Nanobody design against a DUF2680 domain-containing protein

The target was a DUF2680 domain-containing protein from Bacillales.

Target sequence: MKAPVKKFFLTSILMMSFTPIGYANNVIQQHANGEEGQLVYHVKYDYDAICKVLGITQDVYDQYWKEGLSIVDMAKREGIDQREIINYFVTFHYQEMQKWRKKGAMNEHHYFDLVYDLKDEITDFIERNPNKE

Starting nanobody sequence: QVQLQESGGGLVQAGGSLRLSCAASGSIDGIRSTGWYRQAPGKEREFVAAITRSDGTRYRDSVKGRFTISRDNAKNTVYLQMNSLKPEDTAVYYCAALARRPFGLILYWGQGTQVTVSS

Predicted structure:
Amino acid sequence: MKAPVKKFFLTSILMMSFTPIGYANNVIQQHANGEEGQLVYHVKYDYDAICKVLGITQDVYDQYWKEGLSIVDMAKREGIDQREIINYFVTFHYQEMQKWRKKGAMNEHHYFDLVYDLKDEITDFIERNPNKE
Amino acid sequence: QVQLQESGGGLVQAGGSLRLSCAASGSIDGIRSTGWYRQAPGKEREFVAAITRSDGTRYRDSVKGRFTISRDNAKNTVYLQMNSLKPEDTAVYYCAALARRPFGLILYWGQGTQVTVSS
């Protein structure tokens, strides 16, 4: 089991964004009758940046993850306030959403729908570790 | 994948009413809002109305008071009641569903239904 842990965890969060299926999805969308969706927004997390906020290296992150620690658990172990973790993710999503709005993929209605649930989705992500029993 | 099936379009005289239906099927648990857009010949597709999971509604200003969007969760169907129709409401009406996935949004479209309002 030497697959990059970053890619594995990222796949569990952004599965449809990071496989070769991304190109296949574009091709399928061209050839399908219209049942395929259009991407309005998606995010690829930057784990080097996440590690920087946690004050740890990638190797330490990978070890904590194998031990079943969520990102919140890692922050607690490293003495990082959970609010700083939430702030990082909220800011990251805000910046990414502006890119999608500028290119016209996300309209005002899509933006409000995403923002409505965003904090809850971030909270679920940073509190979860599939390795935890 | 989400499939949307519109129905209820047709020809109606000005001042009349129509009710559009949009039945959703497939992986519908992720749908957070469903709405209607319309496109008249030679014009860009424009927003008409939308309803969220929590029954929040939004309307284009030109249809407020005349159009009502509603949802029947048992049938996974969204309705657009269109009253006091005007010739300028003539368009193909498209159902659109915005589906959430972890940290992403996907927009699905129906095939459209024609609404024609004669003077």

Every structure and binding outcome described here was computed, and none was measured.

1. The starting nanobody was the first template, meaning the best design so far. The swap L107H changed a CDR3 leucine whose backbone was hydrogen-bonded to that of target Q38. Following this swap, the binder was predicted to bind more weakly, and L107 stayed. The variant could not be placed reliably on the target, so the cause was uncertain, though a polar ring may have been a poor substitute for leucine.

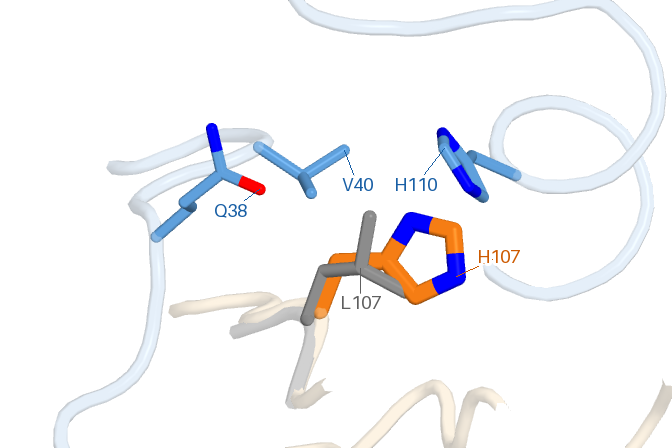
L107H overlaid on the template's pose, with the old side chain in gray, the new one in orange and target Q38, V40 and H110 in blue. The close-ups each come from a single predicted structure, whose polar contacts are dashed; the text follows the consensus of the predictions, so the two can differ.

2. G104W replaced a CDR3 glycine that only grazed target Y41 and H42. Relative to the template, predicted affinity rose, and the swap was carried forward. The tryptophan lay against target L39 and H42, while the binder shifted and its L105 lost contact with target L114. A side chain here probably helped by engaging parts of the target's strand that glycine could hardly reach.

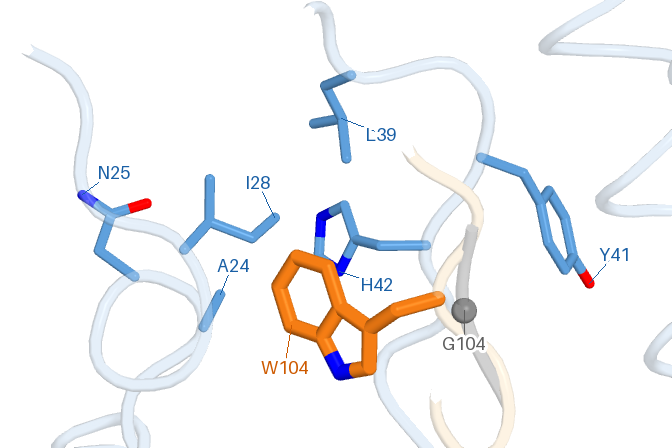
G104W with target A24, N25, I28, L39, Y41 and H42.

3. R58S shortened a CDR2 arginine that rested on target H109 and hydrogen-bonded to it. The binder with this swap was predicted to underperform the template and was dropped. Serine found no lasting partner, and in the altered pose binder R100 no longer packed against target E121. Arginine's length was probably needed to reach the target's helix.

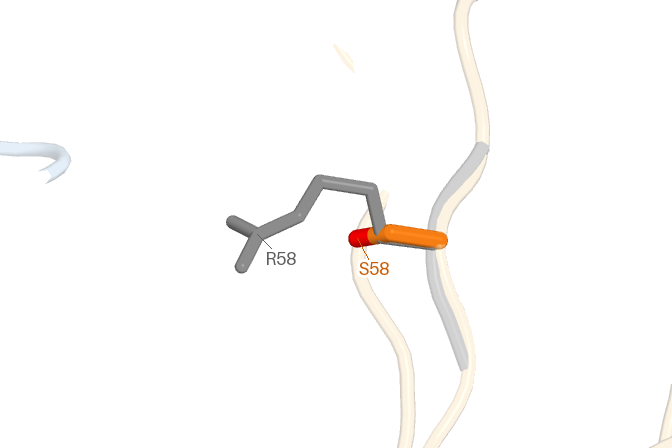
R58S with the earlier binder overlaid on the new pose and no target residue near enough to draw.

4. Y108A removed a CDR3 ring that lay along target loop residues E35, E36 and G37. Following the swap, modelled binding was far weaker, so Y108 was retained. No dependable pose emerged, but the likely cost was the broad surface that tyrosine had offered the loop, which a methyl group could not supply.

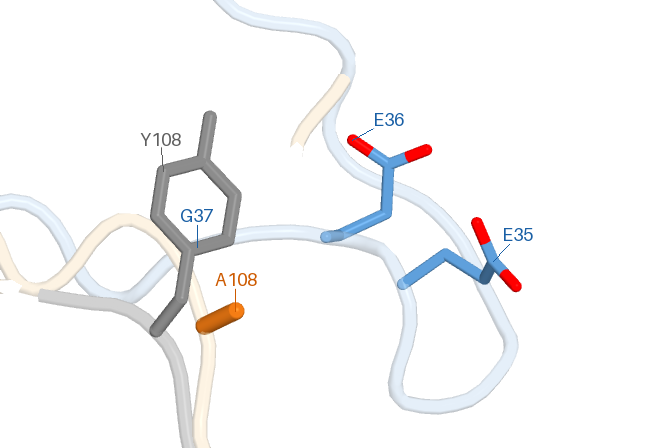
Y108A overlaid on the template's pose, with target E35, E36 and G37.

5. In CDR1, S33N enlarged a serine that hydrogen-bonded to target D113. Computed affinity fell relative to the template, and the serine stayed. The variant's placement was too uncertain for its contacts to explain the loss, although the smaller hydroxyl side chain may simply have fitted better beside the aspartate.

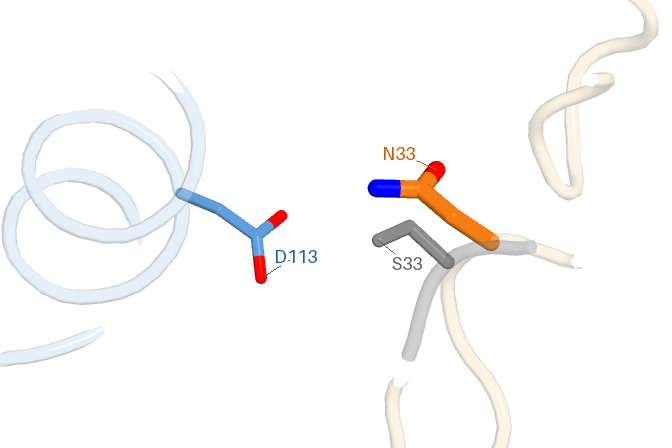
S33N with target D113.

6. L107F put phenylalanine at the CDR3 position whose backbone paired with target Q38. The binder carrying it was predicted to fall short of the template and was set aside. As with histidine, there was no trustworthy pose to inspect. Both a polar and a nonpolar ring had now fared worse than leucine, suggesting that shape mattered more here than polarity.

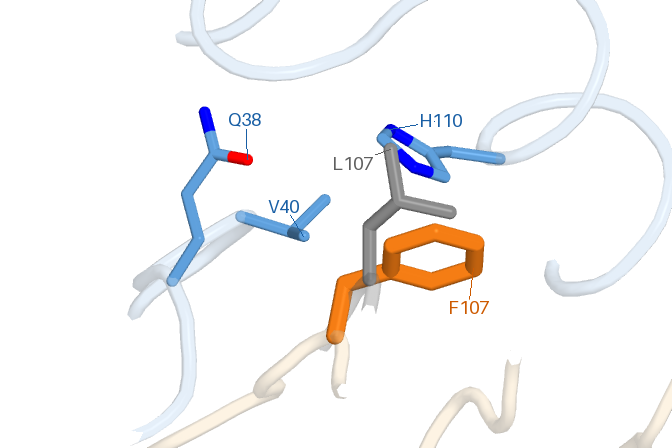
L107F with target Q38, V40 and H110.

7. L105V trimmed a CDR3 leucine that made backbone hydrogen bonds with target V40 and Y41 and packed against both, as well as target H110. Following this swap, the binder was expected to bind more strongly, and it became the template. Valine kept the strand contacts and traded target H110 for L114. As the pose adjusted, binder S33 settled against target D113, and binder R58 reached target F112 and bonded to the backbone of H109, while binder R100 and F103 lost some packing. Valine's preference for strand geometry may have helped, as may the closer seating of CDR1 and CDR2 on the helix.

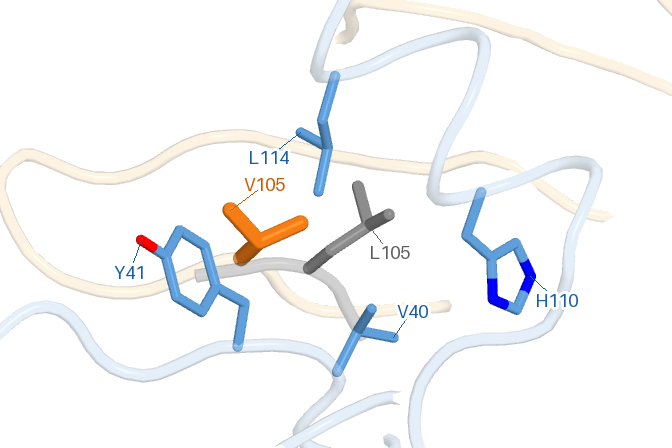
L105V with target V40, Y41, H110 and L114.

8. This step combined S33P in CDR1 with Y108M in CDR3. The serine had bonded to and packed against target D113, and the tyrosine had covered target E36 and G37. Predicted affinity dropped far below the template's, and neither swap was kept. Proline made no stable contact and methionine only brushed target G37, although binder F103 gained packing in the shifted pose. Losing the hydroxyl and losing the ring were both plausible causes, but their shares could not be separated.

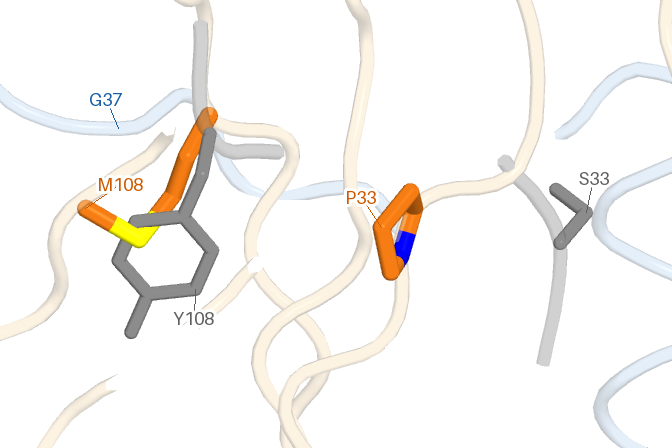
S33P and Y108M with the earlier binder overlaid on the new pose, showing target G37.

9. S54G removed a CDR2 side chain that leaned on target Y116. The resulting binder roughly matched the template in predicted binding, and S54 was kept. The pose moved and glycine made only glancing contact with that tyrosine, suggesting that the serine's packing had contributed little.

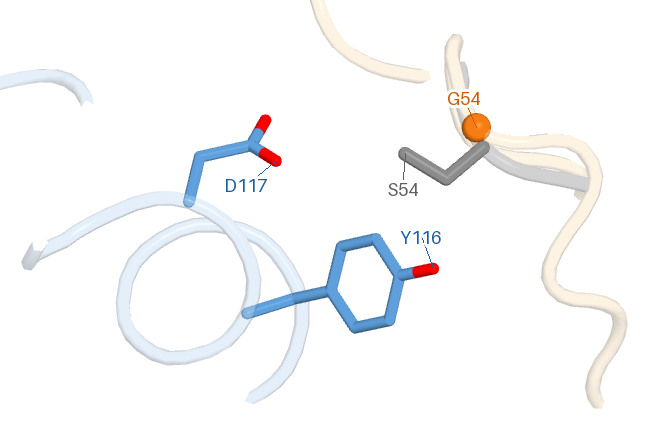
S54G with target Y116 and D117.

10. I106T introduced a smaller, polar side chain where a CDR3 isoleucine touched target G37 and L39. Following the swap, modelled binding was about as strong as before, and the template was unchanged. Threonine rested on target Q38 instead, and in the adjusted pose binder V105 lost its packing against target V40. The new contact may have roughly offset those given up.

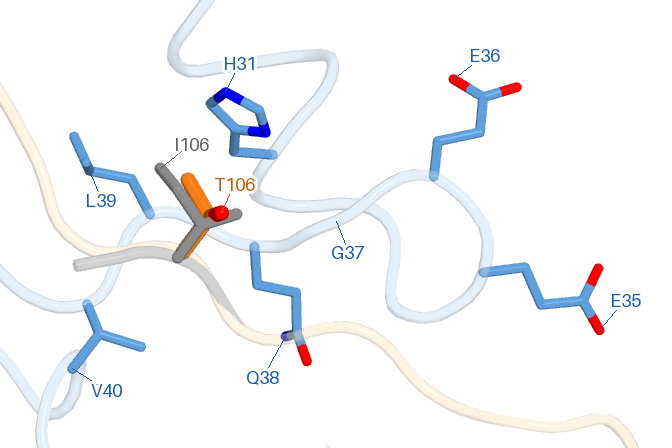
I106T with target H31 and E35 through V40.

11. L98N changed a CDR3 leucine nestled among target V40, H110 and L114. Relative to the template, computed affinity was much lower, so the leucine stayed. The variant had no reliable pose. Leucine had bridged the target's strand and helix, and a polar amide was probably ill suited to that largely hydrophobic junction.

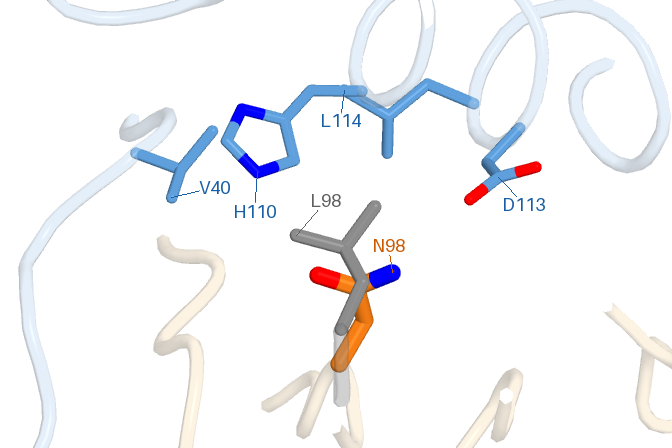
L98N with target V40, H110, D113 and L114.

12. I106Y placed an aromatic ring at the CDR3 position where isoleucine contacted target G37 and L39. This binder was predicted to outbind the template and replaced it. Tyrosine spanned target G37, Q38 and L39, covering what isoleucine and threonine had each reached only in part. That wider coverage apparently outweighed the losses that came as the pose moved: packing of binder R100 on target E121 and of binder V105 on target V40, and a hydrogen bond from binder W109 to target Q38.

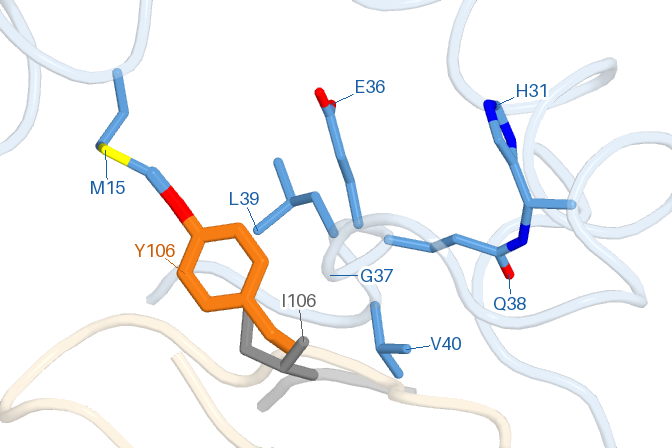
I106Y with target M15, H31 and E36 through V40.

13. P102G and W104S were made together in CDR3. The proline had no consistent target contact, while the tryptophan lay against target S12, L39 and H42. Following these swaps, the binder was predicted to bind far more strongly, and both entered the template. G102 likewise had no regular partner, and S104 hydrogen-bonded to target H42. Serine may have engaged the strand as tryptophan had but with less bulk, and glycine may have let the loop relax. Neither swap was tested alone, so the gain belonged to the pair.

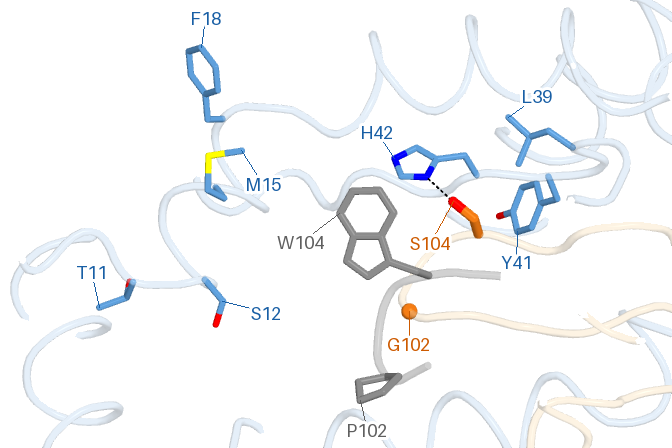
P102G and W104S with target T11, S12, M15, F18, L39, Y41 and H42.

14. S33N was tried on the newer template, where the CDR1 serine both touched and hydrogen-bonded to target D113. Predicted affinity was lowered, and S33 remained. Asparagine made the same kinds of contact, but binder T52 lost its packing against that aspartate. The larger side chain may have crowded the site, which would also fit step 5.

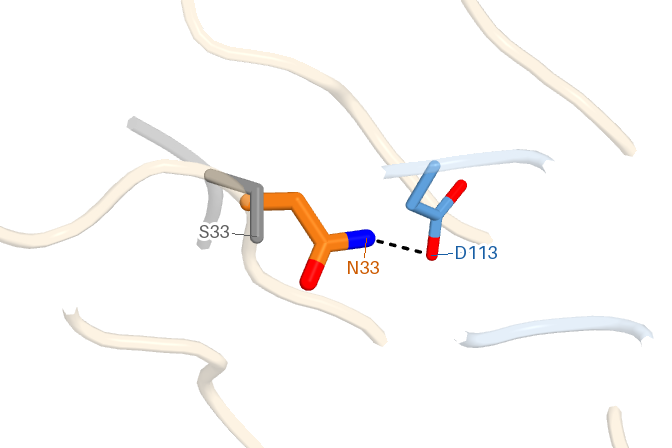
S33N beside target D113.

15. A50T enlarged a CDR2 alanine that scarcely reached target D113. The binder with this swap was about level with the template in computed binding, and it was not adopted. Threonine touched and hydrogen-bonded to the aspartate, while binder R58 lost its packing on target H109, so gain and loss may have cancelled.

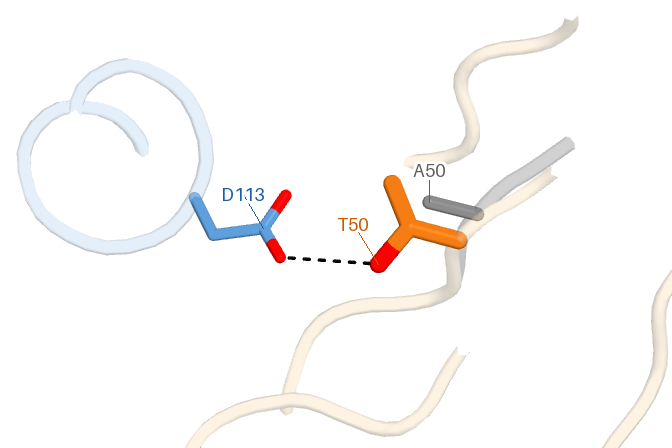
A50T with target D113.

The best design came from step 13. It carried P102G, G104S (by way of tryptophan), L105V and I106Y, and was predicted to bind far better than the start, with a confidently modelled interface.

Final sequence: QVQLQESGGGLVQAGGSLRLSCAASGSIDGIRSTGWYRQAPGKEREFVAAITRSDGTRYRDSVKGRFTISRDNAKNTVYLQMNSLKPEDTAVYYCAALARRGFSVYLYWGQGTQVTVSS

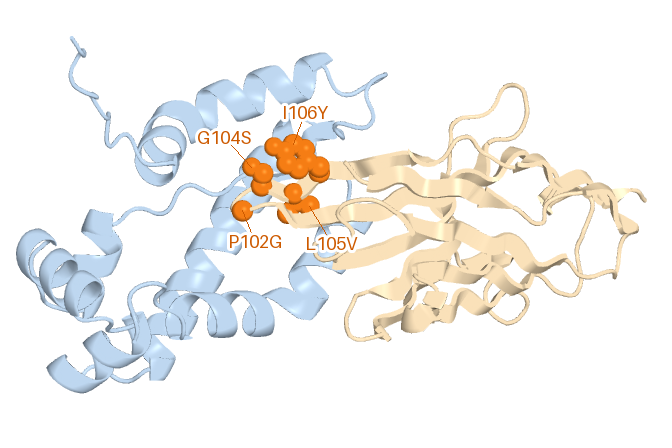
The final complex, with the target in pale blue, the binder in pale orange and side chains that differ from the start as orange spheres.

Overall, the predictions favored a CDR3 running along the target's strand, with backbone hydrogen bonds from binder F103 to target V43, binder V105 to target V40 and Y41, and binder L107 to target Q38. On that stretch of the binder they preferred compact valine at 105, broad tyrosine rings at 106 and 108, leucine at 107, and glycine at 102 paired with serine at 104. Binder F103, never varied, packed against target V43, Y45 and F125.

On the helical side, the predictions favored hydrophobic binder L98 among target V40, H110 and L114, a small hydrogen-bonding residue at binder 33 facing target D113, and a long arginine at binder 58 reaching target H109, F112 and D113. Binder R32 and R100 formed salt bridges with target E121, though neither was tested, while the swaps at binder 50 and 54 made little difference. The binder changes to avoid, on these predictions, were a polar residue at 98, rings at 107, loss of the ring at 108, a short side chain at 58, and asparagine or possibly proline at 33.